# A minibinder against an actinomycete HEAT repeat protein

An aspartate near the N-terminus of the target, a HEAT repeat protein from Actinomycetes, marks one end of the binding site. From there the site runs across helices rich in alanine and arginine to a short loop.

Target sequence: MADDPDARVRIAAFHALSCDRCKSDSCAPGPDRVLEPALHHLSSDPDPQVRLRAAELVGKFAHSDARAVAALKASHTKDPSPAVRKKAGWYAPGGTIYERTAPPAP

Starting binder, 76 residues: DDDDALRRAVKRGLNAAERDVDSVGPDSPEARRFRRAIRYMRDGLKSASPTTLILLPLFLEFLKFQIKPFIAKFNS

This is the structural model for those sequences.
């Protein structure tokens, strides 16, 4: 895994793109540009570490985009990796991170 | 070929990012982290699958966005 530069760079990319450092007053690349690749890699990437990092990024959209919710639920129940199932569960509705990050009531 | 054009664009962007990191002079944990990310992207770019290749511009854009305040801190 460490000697596979193809997977290693994908892992690093999603880890970086999911980082909270873009939360304040700057965001590059913008959220619409990252969600679609994250959804694709969460469902389809052969490397479980890439899928795990993609789940973290997809999770940032769980309160605003129905595609993110659907993908997290699917990964939570169907991903062959226990780590990916657990991580997706945290970000899916009913999960600890999902509940902790819910937007305030109107 | 569209993939070749994308590889060339990413390669140009990595070279520019490395020049920016190198412009601040002394070694630092931040500079080492940026150089490592650049190295990962260069290594991946050589044999990038189509799924990896489409991620590299996004990673590069993020990296450049992170490098910008680092350079500004050095020059202030």

Nothing was tested at the bench; all structures and changes in binding here came from a computational model.

The starting binder laid its third helix along the site, with further contacts from helix 2 and the loop between them. Each candidate was made from the incumbent, the best design up to that point, and compared with it. All mutations were in the binder.

## The two ends of helix 3

The first candidate, T52N, was predicted to be strongly deleterious. Binder Thr52 had hydrogen-bonded to target Asp6 and Arg10 while nestling against both, and with asparagine the model could not place the binder reliably. Asparagine can also form hydrogen bonds, so threonine's compact, branched shape probably mattered.

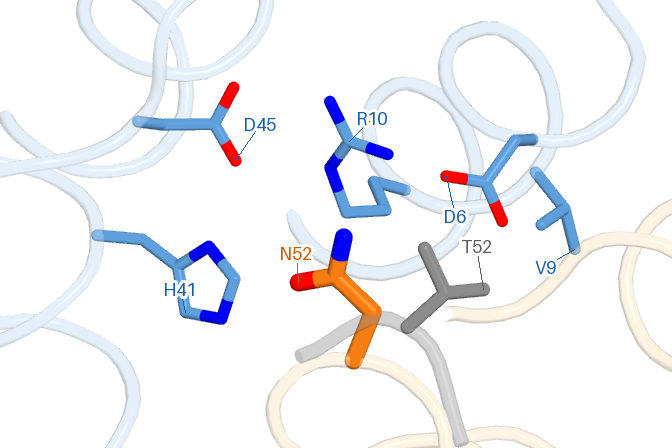
T52N overlaid on the earlier design's pose near target Asp6 and Arg10, with the old side chain gray, the new one orange and target residues blue. Dashes in these pictures mark polar contacts in a single prediction; the text goes by what most predictions agree on, which may be fewer bonds.

With F65H, predicted binding was stronger. Binder Phe65 had rested against Ser26 and Ala28 in the target's loop, whereas histidine kept only Ala28. The contacts did not explain the gain, although a more polar ring may suit this edge of the site. This candidate became the incumbent.

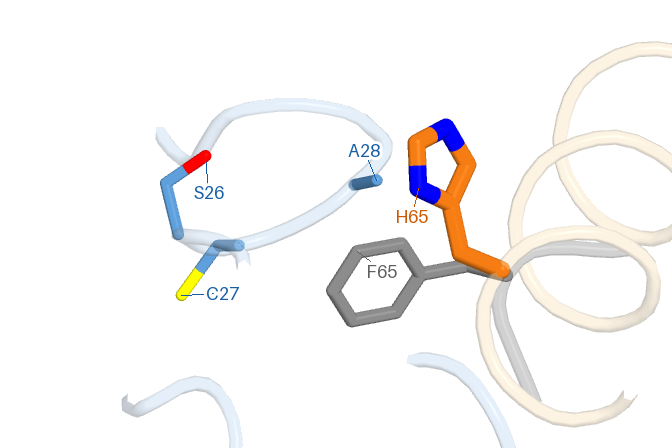
F65H beside target Ser26, Cys27 and Ala28.

## The Phe14 patch and its surroundings

Computed binding went down sharply for D43Y with L55M. Binder Asp43 had only grazed target Pro5, but Leu55 had sat against target Arg10, Phe14 and His41. The candidate had no dependable binding mode. Replacing a well-seated leucine with flexible methionine was the likelier cause, though the pairing left that unproven.

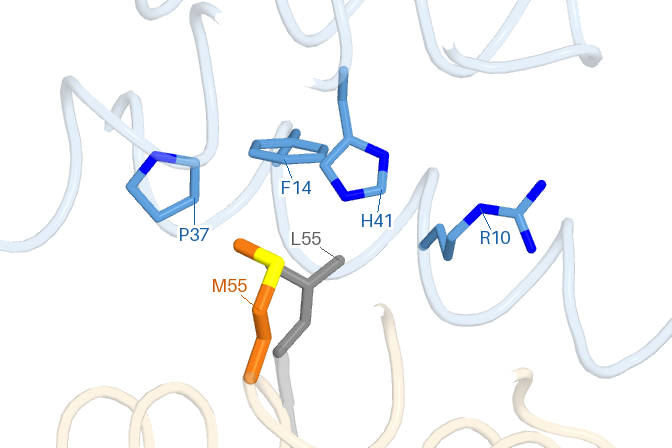
L55M overlaid on the earlier design's pose, with target Arg10, Phe14 and His41.

G44S with L55D was predicted to be highly deleterious. Binder Gly44 had lain just within reach of target Pro5, Asp6 and Val9, and the new complex was too uncertain to interpret. Serine may have crowded that gap, while aspartate would have brought a charge against target Phe14, where leucine had offered a nonpolar surface.

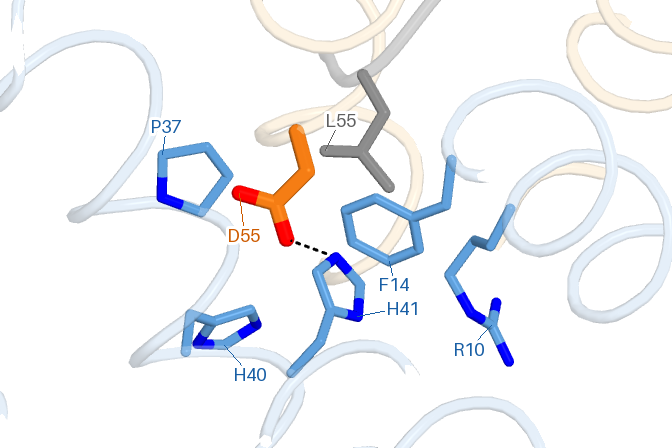
L55D among target Arg10, Phe14, Pro37 and His41.

The pair S47T and P57N was predicted to be beneficial. Binder Thr47 brushed target Asp6 as serine had, and Asn57 came marginally near target Arg33, where proline had made no lasting contact. Elsewhere, binder Tyr40 traded packing against target Arg8 for a hydrogen bond to its backbone, and binder Leu58 reached target Leu17. Target Val9 gained binder Thr52 as a partner but lost Met41 and Phe59.

Proline lacks the backbone NH that a helix needs, so removing it may have let helix 3 settle differently, but neither mutation was tried alone. Both were carried forward in the new incumbent.

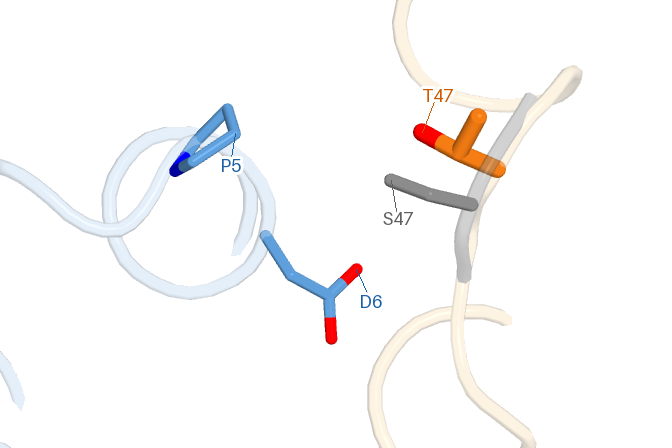
S47T near target Pro5 and Asp6.

## Along the target's first helix

Predicted binding was far weaker with T52D and F59L. Binder Thr52 had been hydrogen-bonded to target Asp6 and Arg10, and Phe59 had covered target Ala12, Ala13 and Ala16. No trustworthy pose remained. A carboxylate next to target Asp6 would be expected to repel it, and leucine may have covered the alanines less well.

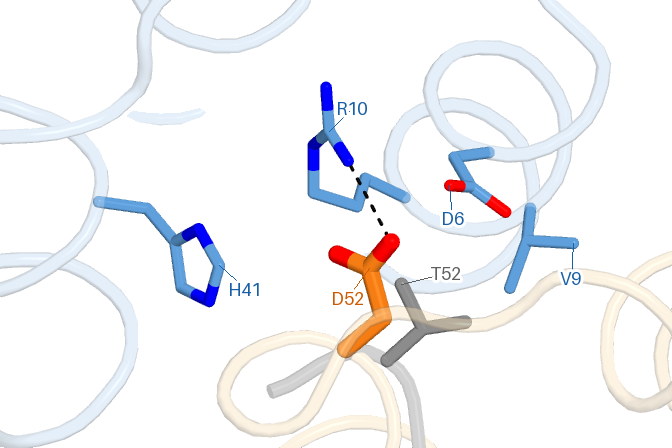
T52D with target Asp6, Val9 and Arg10.

Combining Y40R with T47Q drove computed binding steeply down. Binder Tyr40 had hydrogen-bonded to the backbone of target Arg8 and leaned on Ala12; arginine kept just a faint touch of Ala12. Binder Gln47 skimmed target Asp6 as threonine had, and binder Leu58 lost target Pro37. The contacts pointed toward position 40, where a positive charge near target Arg8 may have added to the cost.

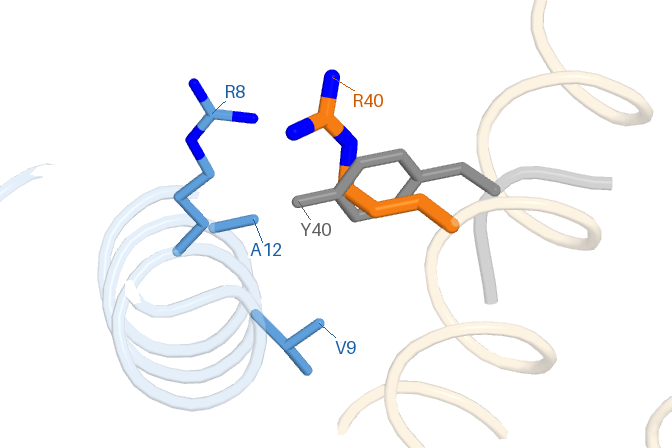
Y40R beside target Arg8, Val9 and Ala12.

For T51Q with F59E, the prediction was strongly deleterious. Binder Thr51 had only skirted target Arg10 and His41, whereas Phe59 had lain over the target's alanines. The model found no convincing arrangement for the candidate. Alanine methyl groups cannot compensate a buried charge, which made glutamate the more plausible culprit.

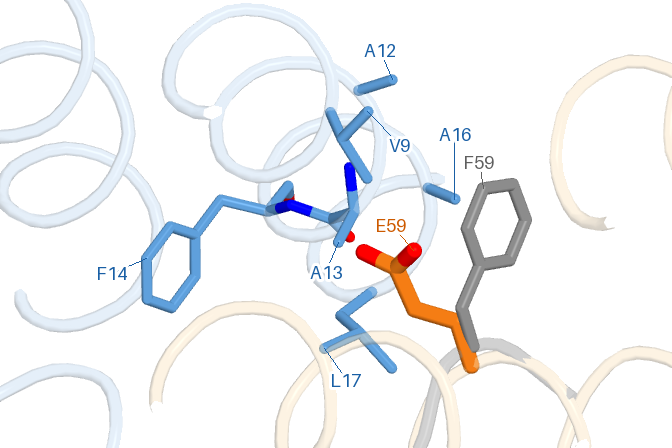
F59E overlaid on the earlier design's pose, with target Ala12, Ala13 and Ala16.

## Around Arg33, Phe14 and Ala16

L58Y with E61R gave much weaker predicted binding. Binder Leu58 had fitted among target Leu17, Pro29, Arg33 and Pro37, and Glu61 had formed a salt bridge with Arg33. The candidate's placement was unreliable. Tyrosine may have been too large for the hollow, and arginine would have turned an attraction into a repulsion.

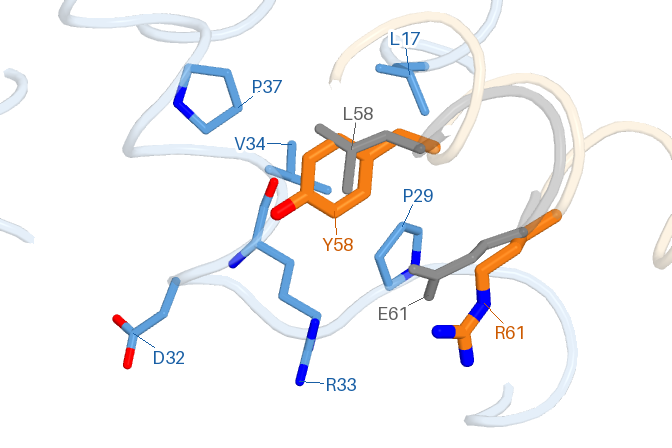
L58Y and E61R near target Leu17, Pro29, Arg33 and Pro37.

Computed binding fell a long way when L55K was paired with F62V. Binder Leu55 had contacted target Arg10, Phe14 and His41, and Phe62 had met target Ala16, but the new contacts could not be assigned. Lysine would have put a positive charge by target Arg10, and valine is both short and a poor helix former. Either could have contributed.

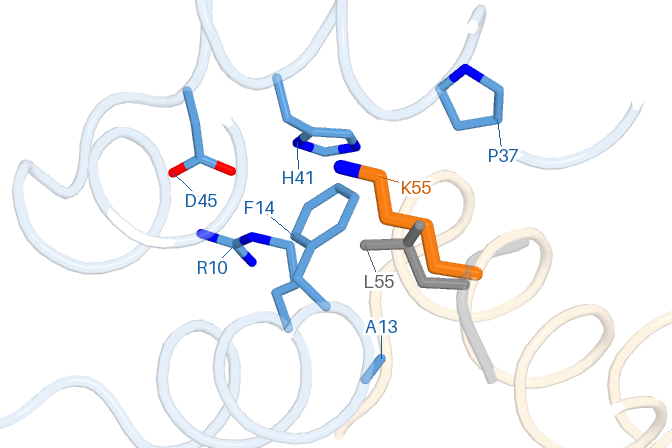
L55K overlaid on the earlier design's pose, with target Arg10, Phe14 and His41.

On its own, E61M was predicted to be severely deleterious. Binder Glu61 had lain against target Pro29 while pairing with Arg33, and methionine left the docking uncertain. Methionine offers similar length without the charge, which suggested that the salt bridge was what this position supplied.

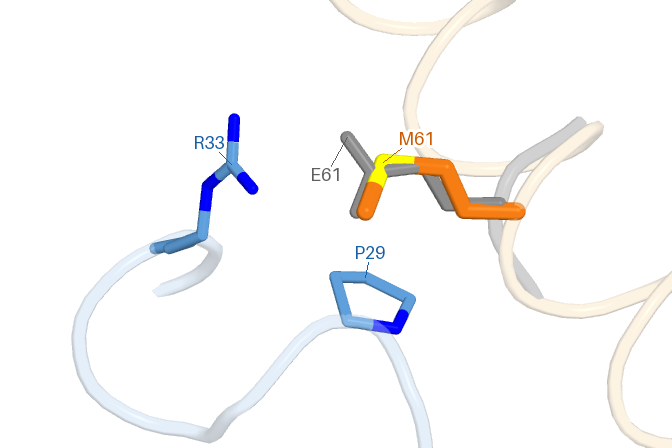
E61M beside target Pro29 and Arg33.

A48L with F62M made predicted binding much weaker. Binder Ala48 had scarcely reached target Asp6, whereas leucine pressed against Asp6 and Val9. Binder Met62 kept target Ala16 and added Leu17, Cys22 and a backbone-to-backbone hydrogen bond with Ala28. Meanwhile, binder Leu58 lost target Leu17, and binder Phe59 lost target Ala12. The new contacts may have come at the price of displacing helix 3.

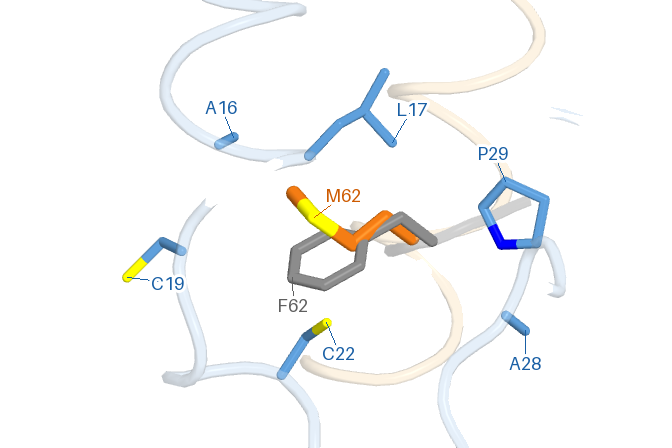
F62M with target Ala16, Leu17, Cys22 and Ala28.

## From Val9 to the target's loop

The single mutation L56S sent computed binding far down. Binder Leu56 had made a hydrophobic contact with target Val9, and the serine version could not be positioned with any certainty. A small polar side chain probably left the valine uncovered, and may also have loosened the binder's own core.

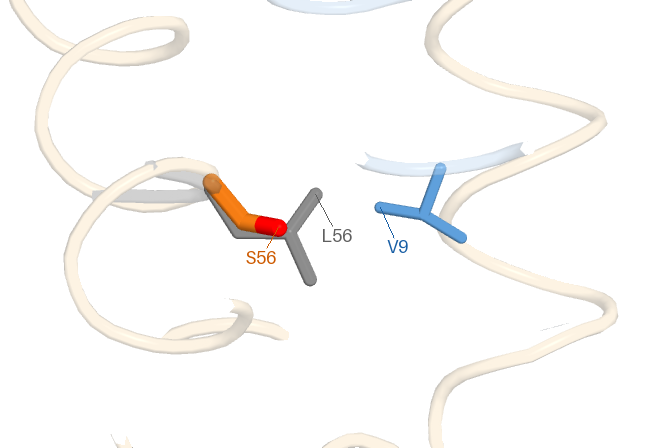
L56S beside target Val9.

F59L with H65F was predicted to be deleterious. Binder Leu59 kept target Ala13 and reached Leu17, but gave up Ala12 and Ala16. Binder Phe65 spread from target Ala28 onto Cys27 and Pro29. Binder Phe62 shifted from target Ala16 to Leu17 and Pro29, and binder Thr51 settled against target His41.

Because H65F undid an earlier gain, leucine could not be assigned the loss. The pose survived F59L here, which suggested that T52D had done much of the damage in their earlier pairing.

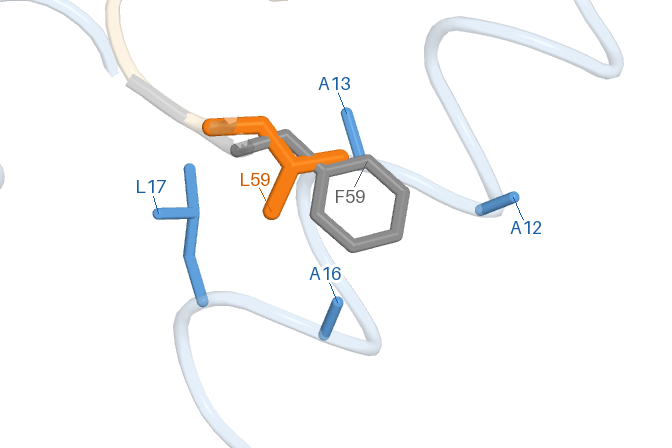
F59L among target Ala12, Ala13, Ala16 and Leu17.

Predicted binding was far weaker for A48V. Ala48, in the binder's loop, had only a glancing contact with target Asp6, and valine yielded no credible complex. Both larger side chains tried here appeared in much poorer candidates, so the loop may have had little room, close as it was to the hydrogen bonds between binder Ser49 and target Asp6.

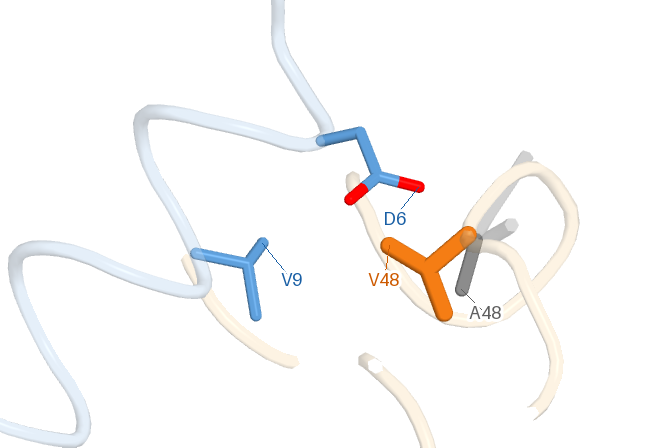
A48V near target Asp6 and Val9.

Computed binding went up with F59Y and F62N. Binder Tyr59 covered target Ala12, Ala13 and Ala16, just as phenylalanine had. At position 62, phenylalanine had touched target Ala16; asparagine instead lay against target Leu17 and Asp20 and hydrogen-bonded to Asp20 and the backbone of Ala28. An amide can both donate and accept hydrogen bonds, a plausible advantage here, although the two mutations were not separated. This candidate became the incumbent.

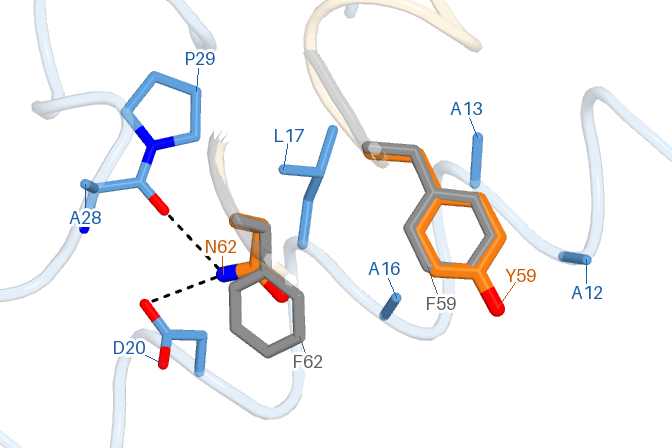
F59Y and F62N with target Ala12, Ala13, Ala16, Leu17, Asp20 and Ala28.

## The rim of the interface

D43E was predicted to be neutral. Neither aspartate nor glutamate at this binder position held a persistent contact with the target, so lengthening the side chain while keeping its charge had little to affect. The incumbent stayed.

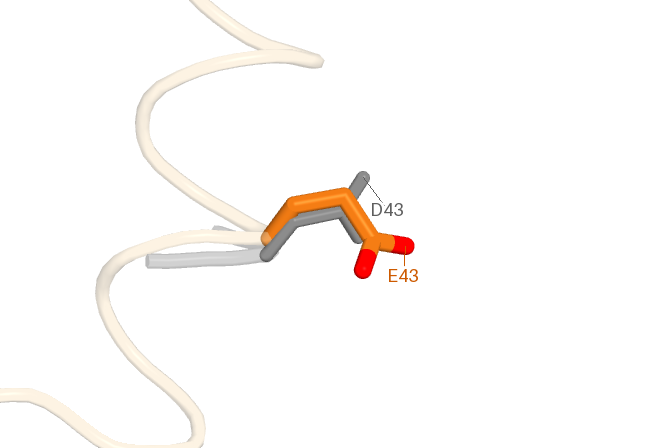
D43E, with no target residue close enough to be drawn.

With I54T, computed binding went down. Neither side chain engaged the target consistently, yet binder Tyr40 lost target Val9, Ala12 and its hydrogen bond to the Arg8 backbone. Instead, binder Tyr40 leaned on target Arg8, binder Asp43 formed a salt bridge with that arginine, and binder Tyr59 reached target Val9. The effect seemed indirect, perhaps arising from altered packing within the binder.

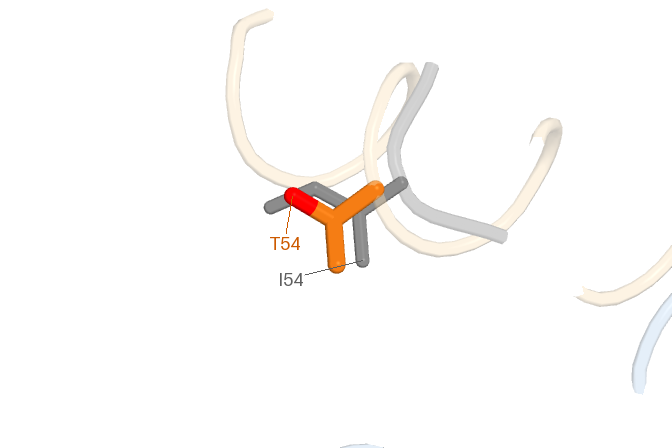
I54T, with no target residue near enough to appear.

T51S gave weaker predicted binding. Binder Thr51 had lightly touched target Arg10 and His41, and serine lightly touched His40 and His41. Binder Tyr40 rearranged as it had with I54T, the salt bridge from binder Asp43 to target Arg8 reappeared, and binder Met41 met target Val9. These recurring changes hinted that the new salt bridge did not make up for the tyrosine's lost contacts.

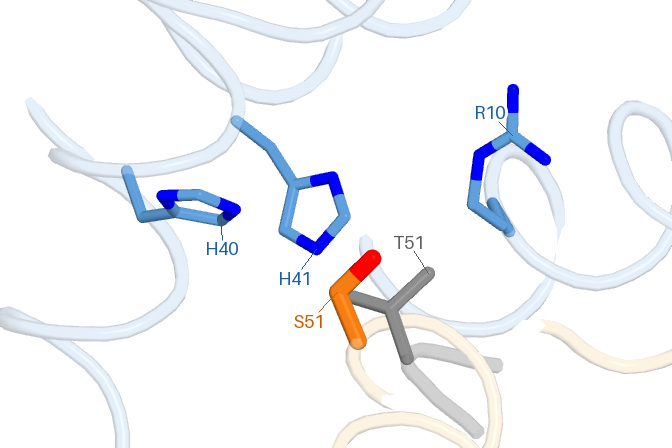
T51S near target Arg10, His40 and His41.

## The whole interface

The best design overall was the incumbent produced by F59Y and F62N, which also carried F65H, S47T and P57N. Its predicted binding was far stronger than that of the start, and its interface was modelled with confidence. In this complex, binder His65 lay against target Ser26 and Ala28 and hydrogen-bonded to the Ser26 backbone.

Final sequence: DDDDALRRAVKRGLNAAERDVDSVGPDSPEARRFRRAIRYMRDGLKTASPTTLILLNLYLENLKHQIKPFIAKFNS

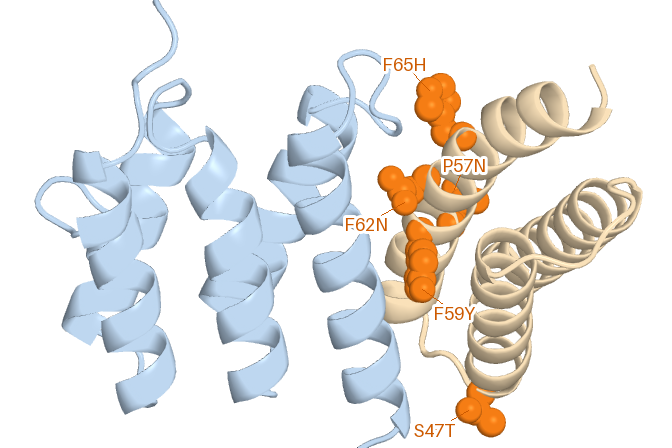
The whole final complex, with the target pale blue, the binder pale orange and side chains that differ from the start as orange spheres.

The predictions favored a hydrophobic middle held between polar anchors. At one end, binder Ser49 and Thr52 supplied small hydroxyl side chains for target Asp6, with Thr52 also bonding to target Arg10, and binder Tyr40 reached the target's Arg8 backbone. In the middle, the favored binder had leucines at 55, 56 and 58, facing target Phe14, Val9 and the Leu17 hollow respectively, and an aromatic ring at 59 over the target's alanines. At the other end, it offered Glu61 to target Arg33, Asn62 to target Asp20 and the Ala28 backbone, and His65 to the target's loop.

The predictions argued against enlarging binder Ala48, replacing Thr52, making Leu56 small and polar, removing the charge of Glu61, or trimming Thr51 and Ile54. On the less direct evidence of paired mutations, they also disfavored charges at binder positions 55 and 59, arginine at 40, extra bulk at 58 and proline at 57.